# Editing a nanobody against an ESAT-6-like protein from Bifidobacterium

The surface that the nanobody covered on this Bifidobacterium ESAT-6-like protein consisted mainly of two helical stretches and the loop between them. Aromatic and aliphatic side chains lay there among charged and polar ones. Every structure and outcome described here was computed, and none was measured.

Target sequence: MADRISAEAGALRKGQQAVAEARQGIENEIRRVRGEIEQMRAYWSGDAANAYTQMVNAWDEKTTSINNQLNNLEQQLSQTEKEQERNEQEHEQNVSKIASMLS

Starting nanobody sequence: QVQLQESGGGLVQAGGSLRLSCAASGSIRSIDPMGWYRQAPGKQREFVAISFLGLTNEAGSVKGRFTISRDNAKNTVYLQMNSLEPEDTAVYYCNVVSERTQYWGQGTQVTVSA

Co-folded model of the target and the binder:
């Protein structure tokens, strides 16, 4: 009983670390992409600049939502082993989706 | 370093449709905006549509009639042009901005007859 609880805490800690590393990597990539987006702003004027701004705003909303979901997943990983397995499946799916979107 | 090849232009009657394609050579990333501009005789080149990061936007003058789409695996951008009007007559240019450089295609003529 005590050994099972200790193993569950160890597995939870590894899951929290994996999510934290993925979140940091995604935040770094978002910041890099946002910088490139800002450097390209000078190429647009008139209607093109308005279209570009609307698209950047939509992108910012999507990335903010994804970051919030990763933060919530990190907080939920203090739950039981069953909850950790479900959260890890969702985390892996979200990270794969974000990685393909950013590349 | 990037070369763009447009196709799909031609002569069409008002109310008709055309689909333009633009294939890019080289390394193009989803962050690299690709789009369409047009230039009618005696006018300045004007924005038509843009796509990057899986998002699209079309100029107000063509919204609802023109749709940009993009296939990143083929480095290709498309412009579906419906309900064409004589005012849409122009040379249509594809472009991409990559690594602080703007590349342009040679253009494809679209002529819409009344």
């Amino acid at each position: 009983m005590a050994d099972r609880i200790s193993a569950e805490a160890g597995a939870l800690r590894k899951g929290q670390q994996a999510v934290a590393e993925a979140r940091q990597g995604i935040e770094n990539e978002i910041r890099r992409v946002r910088g490139e987006i800002e450097q390209m702003r000078a190429y647009w004027s008139g209607d093109a600049a308005n279209a570009y701004t609307q698209m950047v705003n939509a992108w910012d909303e999507k990335t903010t939502s994804i970051n919030n979901q990763l933060n919530n997943l990190e907080q939920q990983l203090s739950q039981t082993e069953k909850e950790q397995e479900r959260n890890e499946q969702e985390h892996e799916q979200n990270v794969s989706k974000i990685a393909s979107m950013l590349s | 370093q990037v070369q763009l090849q447009e196709s799909g232009g031609g002569l069409v009657q008002a109310g008709g449709s055309l689909r333009l394609s633009c294939a890019a050579s080289g390394s193009i990333r989803s962050i690299d905006p690709m789009g369409w501009y047009r230039q009618a005789p005696g006018k300045q080149r004007e924005f038509v549509a843009i796509s990057f990061l899986g998002l699209t936007n079309e100029a107000g003058s063509v919204k609802g009639r023109f749709t940009i789409s993009r296939d990143n695996a083929k480095n290709t951008v498309y412009l579906q042009m419906n309900s064409l009007e004589p005012e849409d007559t122009a040379v249509y240019y594809c472009n991409v901005v990559s690594e602080r450089t703007q590349y342009w295609g040679q253009g494809t003529q679209v002529t819409v007859s009344a």

Residues are numbered sequentially along each chain, without an antibody numbering scheme. In the starting model, the binder's CDR1 loop lay against target Val33, Glu36, Met40 and Trp44. CDR2 covered a patch including target Tyr52, Met55 and Trp59, while CDR3 met target Met40, Tyr43 and Trp44. Binder Phe47, in the framework, rested on target Asp47, Ala48 and Ala51.

Each trial was compared with the parent sequence, meaning the best design up to that point.

## Trial 1: L53R and L55A

The CDR2 edits L53R and L55A were predicted to destabilize the complex severely. Binder Leu53 had packed against target Val33 and Trp59, and binder Leu55 against target Met55, Ala58 and Trp59. The variant had no reliable pose from which to read new contacts. Adding a charge and shortening a side chain could each have spoiled this hydrophobic patch.

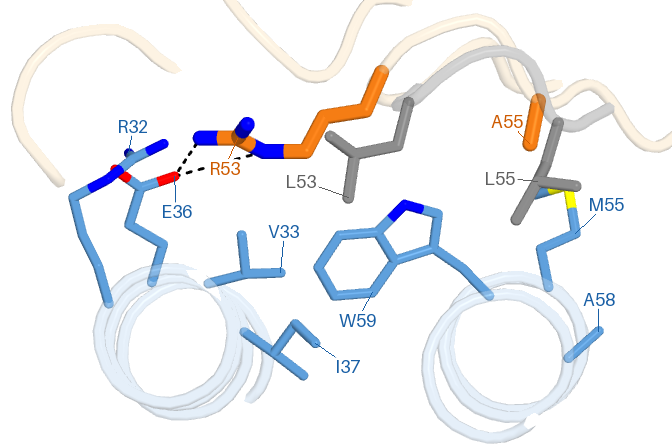
L53R and L55A near target Val33, Met55, Ala58 and Trp59, with old side chains in gray, new ones in orange and target residues in blue. These views use one predicted model apiece and draw its polar contacts as dashes; the text counts only contacts that most of the models share.

## Trial 2: S51T and F52M

With S51T and F52M in CDR2, the modelled interface improved. Binder Thr51 only grazed target Met55, as serine had. Binder Met52 kept the phenylalanine's contacts with target Ile37, Tyr52 and Met55, while binder Asn57 stopped packing on target Met55. Flexible methionine may have fitted better than a rigid ring, but neither edit was tested alone. Both entered the parent sequence.

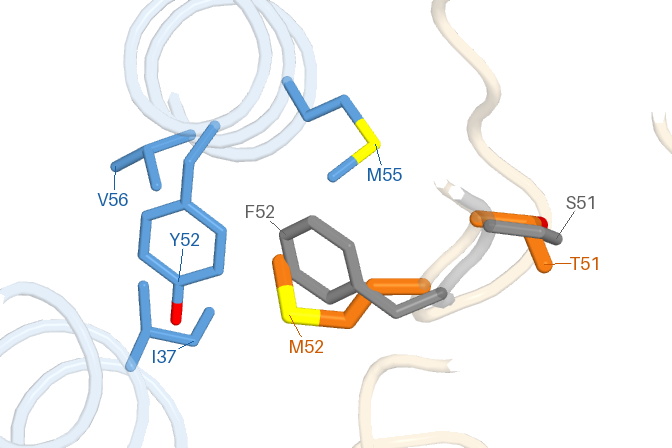
F52M and S51T with target Ile37, Tyr52, Met55 and Val56.

## Trial 3: R29A and N95S

The modelled interface deteriorated with R29A in CDR1 and N95S in CDR3. Binder Arg29 had formed a salt bridge with target Glu36, despite lying near the like-charged target Arg32, and binder Asn95 had brushed target Trp44. Neither replacement made a steady contact. Losing the salt bridge was a plausible cause, although the serine may have contributed.

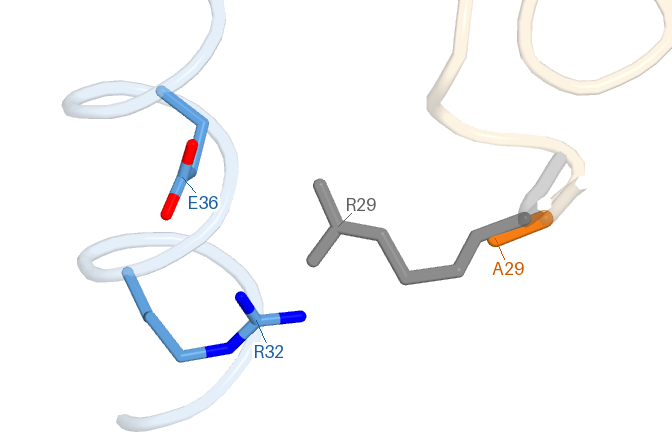
R29A with target Arg32 and Glu36.

## Trial 4: L55T, T56M and R100Y

Together, L55T and T56M in CDR2 and R100Y in CDR3 were predicted to destabilize the complex greatly. In the parent sequence, binder Leu55 lay against target Met55, Ala58, Trp59 and Lys62, whereas binder Thr56 hardly reached the target. Binder Arg100 hydrogen-bonded to target Gln39 and had a backbone hydrogen bond with target Tyr43. The variant could not be placed confidently, though smaller, more polar threonine seemed an unlikely match for leucine's packing.

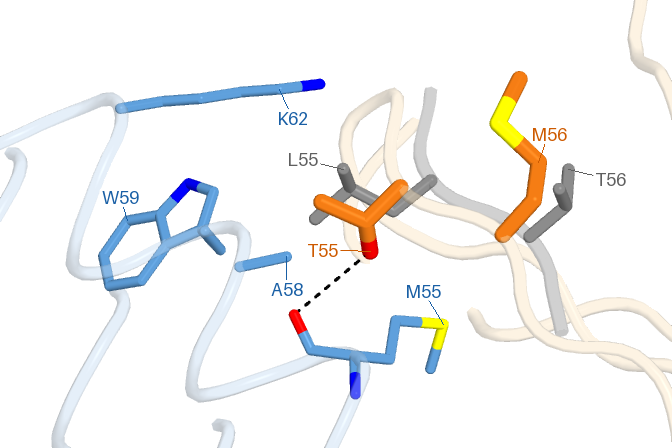
L55T and T56M with target Met55, Ala58, Trp59 and Lys62.

## Trial 5: L55Y

L55Y left the modelled interface about as good as before. Binder Tyr55 retained leucine's contacts with target Met55, Ala58 and Trp59 but lost the one with Lys62. An aromatic ring apparently offered enough nonpolar surface to stand in here. With no clear gain, the parent sequence kept leucine.

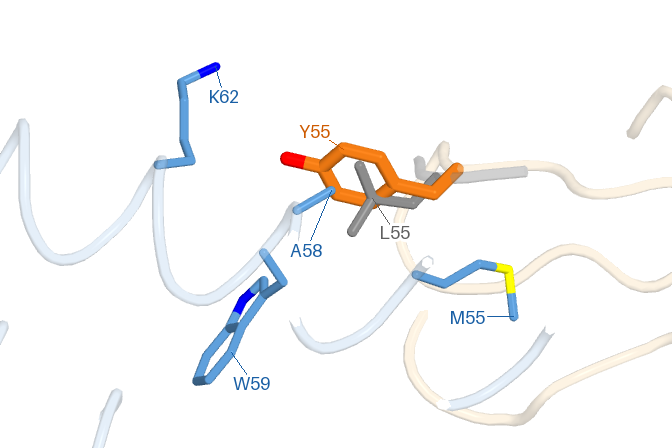
L55Y with target Met55, Ala58, Trp59 and Lys62.

## Trial 6: M52F and S98P

Combining M52F in CDR2 with S98P in CDR3 made the modelled interface deteriorate sharply. Binder Met52 had packed on target Ile37, Tyr52 and Met55, and binder Ser98 had no steady partner. No dependable pose emerged. Because phenylalanine had been accommodated in the starting design, suspicion fell on proline, which restricts the backbone and could have reshaped CDR3. That remained an inference.

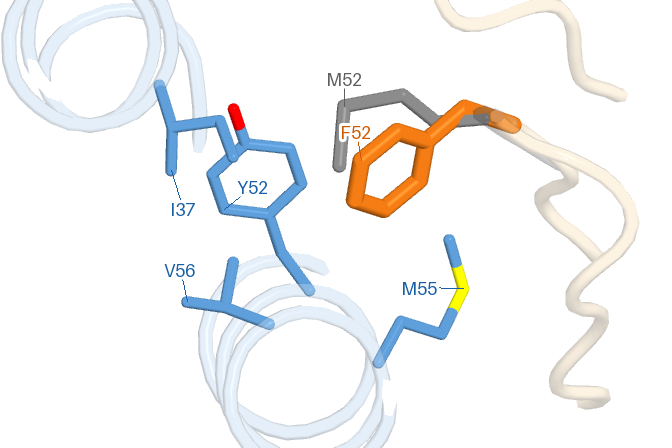
M52F with target Ile37, Tyr52, Met55 and Val56.

## Trial 7: P33W

A large destabilization of the complex was predicted for the single CDR1 edit P33W. Binder Pro33 had nestled against target Met40, Trp44 and Tyr52, and with tryptophan the binding arrangement became uncertain. The bulky indole probably lacked room, and the loop may also have needed proline's rigidity.

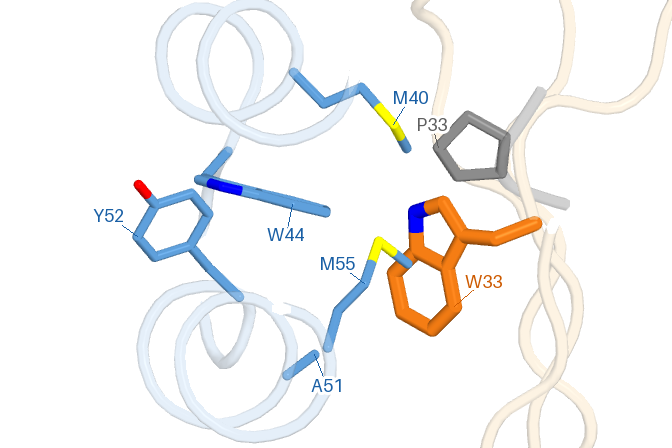
P33W with target Met40, Trp44, Ala51, Tyr52 and Met55.

## Trial 8: T51P and T56Y

Under T51P and T56Y, both in CDR2, the modelled interface deteriorated drastically. Each binder threonine had only skimmed target Met55, so the old contacts did little to explain why no credible pose remained. Proline, lacking a backbone amide hydrogen, might have distorted the loop, but tyrosine's bulk could not be excluded.

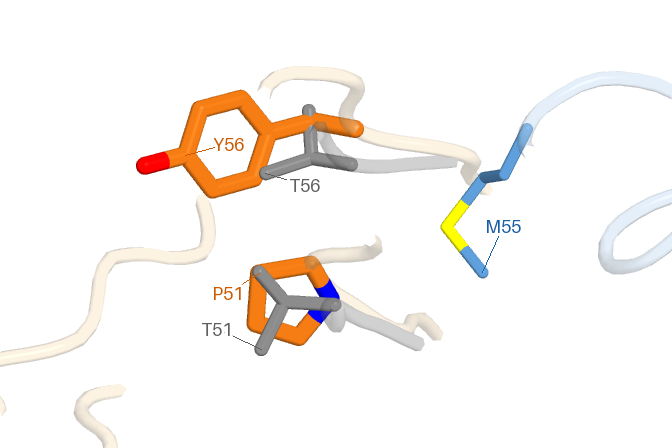
T51P and T56Y near target Met55, with the variant laid onto the pose of the parent sequence.

## Trial 9: P33L, N57Y and R100V

P33L, N57Y and R100V, one in each CDR, were predicted to destabilize the complex heavily. They replaced binder Pro33 beside target Trp44, binder Arg100 with its hydrogen bond to target Gln39, and binder Asn57, which had packed on target Ala51 and hydrogen-bonded to Gln54. The variant's placement was unreliable. Crowding at binder position 33 would have agreed with P33W, though lost polar contacts were also possible causes.

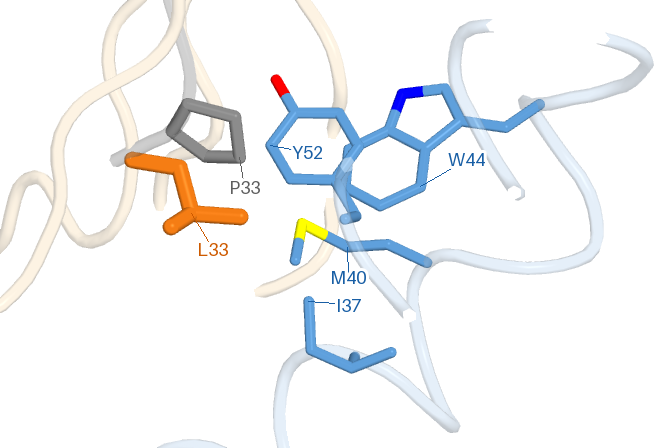
P33L with target Ile37, Met40, Trp44 and Tyr52.

## Trial 10: D32N

The CDR1 edit D32N was predicted to stabilize the complex. Neither aspartate nor asparagine touched the target steadily, and binder Arg100 lost its hydrogen bond to target Gln39, so the contacts did not explain the gain. Removing a negative charge may have helped the loop's conformation or its longer-range electrostatics. Asn32 joined the parent sequence.

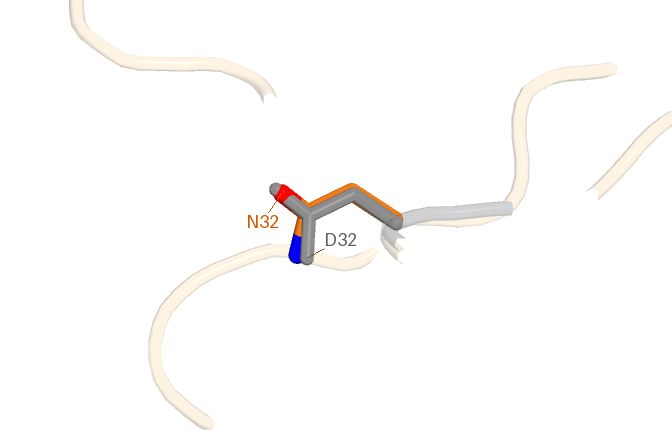
D32N, with no target residue close enough to be drawn.

## Trial 11: I50L and T56V

After I50L and T56V in CDR2, the modelled interface was essentially unchanged in quality. Binder Leu50 kept isoleucine's contacts with target Trp44 and Met55 and added Tyr52, while binder Val56 remained peripheral. Target Met55 regained contact with binder Asn57 but lost binder Met52. These similarly sized replacements seemed merely to redistribute the packing, and neither was kept.

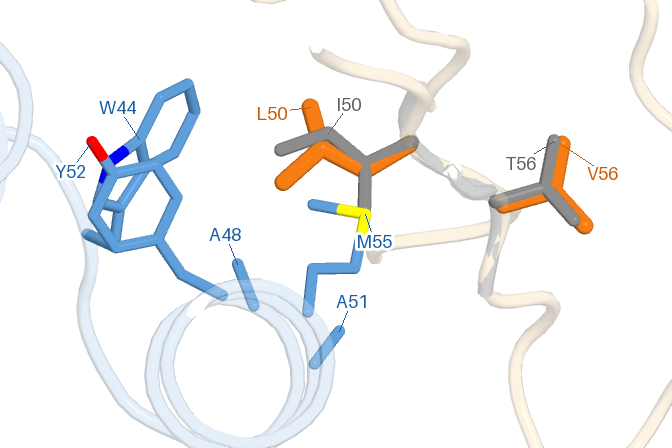
I50L and T56V with target Trp44, Ala48, Ala51, Tyr52 and Met55.

## Trial 12: L55D and T101I

The pair L55D in CDR2 and T101I in CDR3 was predicted to destabilize the complex markedly. Binder Asp55 held on to target Met55 but lost leucine's contacts with Ala58, Trp59 and Lys62. Binder Ile101 brushed target Tyr43 much as threonine had. Although not isolated, aspartate was the likelier cause, since a short, charged side chain covers nonpolar surface poorly and is costly to strip of water.

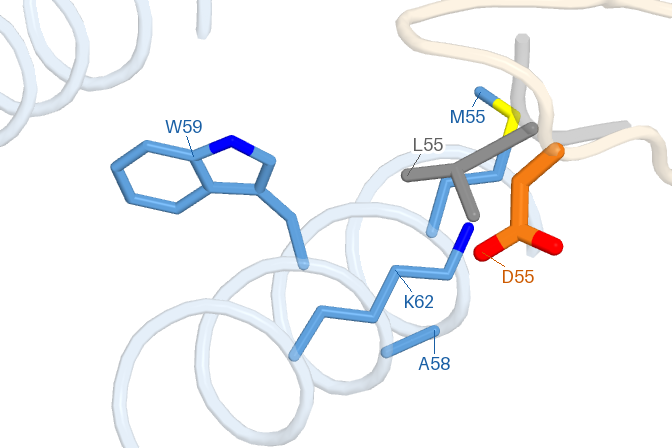
L55D with target Met55, Ala58, Trp59 and Lys62.

## Trial 13: P33R, I50R and L55V

A steep deterioration of the modelled interface followed P33R in CDR1 with I50R and L55V in CDR2. Binder Pro33 and Ile50 had both packed on target Trp44, and binder Leu55 had reached target Trp59. No trustworthy pose was found. Long, charged arginines probably suited the hydrophobic center badly, and valine may have been too short.

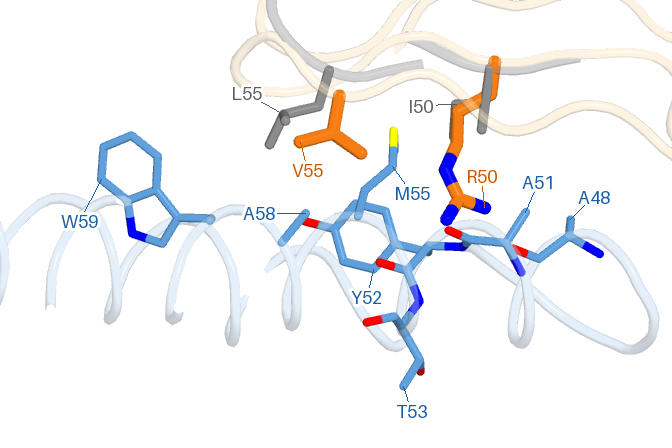
L55V and I50R near target Ala51, Tyr52, Met55 and Trp59, with the variant laid onto the pose of the parent sequence.

## Trial 14: M52W and L55V

M52W and L55V in CDR2 were predicted to destabilize the complex strongly. Binder Met52 and Leu55 had flanked target Met55, also reaching target Ile37 and Trp59 respectively. The variant had no convincing pose. Tryptophan could have overfilled one site or valine underfilled the other, and the pairing left this unresolved.

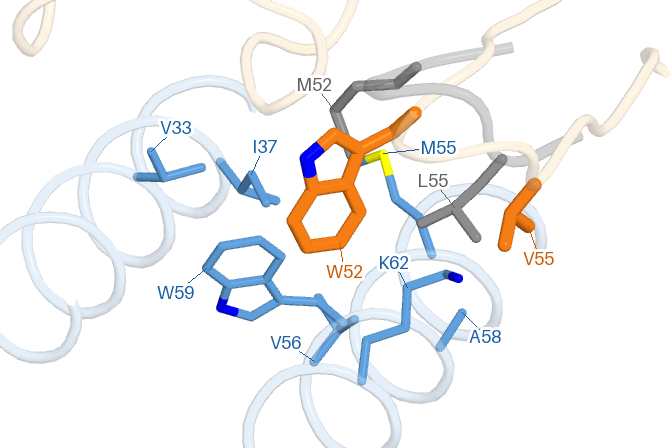
M52W and L55V with target Ile37, Met55, Ala58, Trp59 and Lys62.

## Trial 15: I31V, L53V and Q102L

The modelled interface improved with I31V in CDR1, L53V in CDR2 and Q102L in CDR3. Binder Val31 preserved the contacts with target Val33 and Glu36. Binder Val53 stayed on target Trp59 but gave up the contact leucine then had with target Ile37. Binder Leu102 packed on target Trp44, which glutamine had only grazed.

Elsewhere, binder Asn95 now packed on target Trp44, and binder Pro33 regained target Tyr52. Better coverage of Trp44 may have driven the gain, though no edit could be credited alone. All three entered the parent sequence.

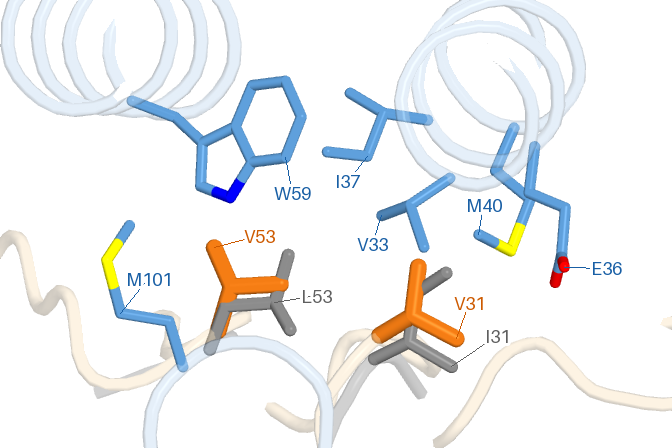
I31V and L53V with target Val33, Glu36, Ile37 and Trp59.

## Trial 16: I50W

On its own, the CDR2 edit I50W was predicted to destabilize the complex profoundly. Binder Ile50 had sat against target Trp44 and Met55, and tryptophan left the pose unresolved. Since leucine had been tolerated here, excess bulk was the likely problem.

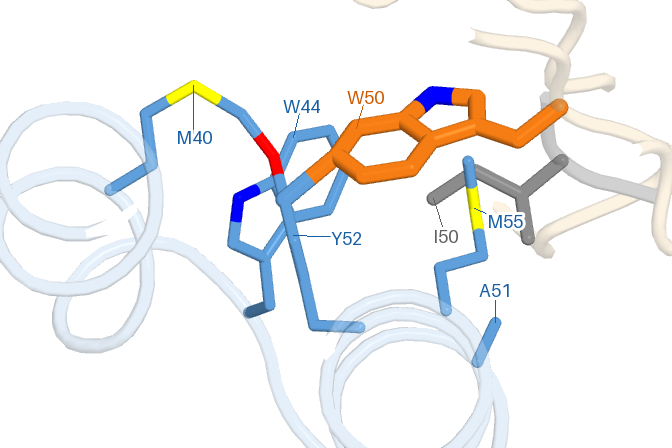
I50W with target Met40, Trp44, Ala51, Tyr52 and Met55.

## The best design

The design from trial 15 was the best overall, carrying I31V, D32N, S51T, F52M, L53V and Q102L. Its interface was modelled with confidence and was predicted to be far better than the starting one. In this model, binder Ser30 also hydrogen-bonded to the backbone of target Met101 and Ser103.

Final nanobody sequence: QVQLQESGGGLVQAGGSLRLSCAASGSIRSVNPMGWYRQAPGKQREFVAITMVGLTNEAGSVKGRFTISRDNAKNTVYLQMNSLEPEDTAVYYCNVVSERTLYWGQGTQVTVSA

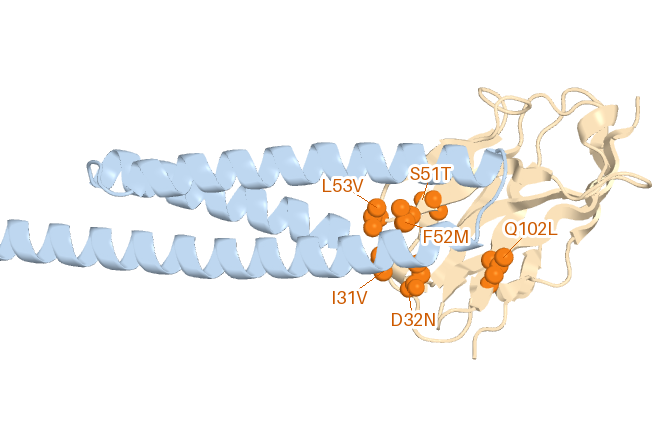
The whole final complex, with the target in pale blue, the binder in pale orange and side chains that differ from the start as orange spheres.

## What this target wanted from a binder

The predictions favored compact, mostly nonpolar side chains around target Trp44, supplied by binder Pro33, Ile50, Val97 and Leu102. Position 50 also accepted leucine. Toward target Met55 and Trp59, they favored methionine at binder position 52 and valine at 53, each introduced with other edits, and leucine or tyrosine at 55.

At the edges, the best model retained binder Arg29 against target Glu36, binder Val31 against target Val33, and binder Asn57 hydrogen-bonded to target Gln54. Neutral asparagine was preferred over aspartate at binder position 32.

The clearest thing to avoid was tryptophan at binder position 33 or 50. On the weaker evidence of combined edits, the predictions also disfavored charges in the hydrophobic center, small or polar residues at binder position 55, and new prolines at binder positions 51 and 98.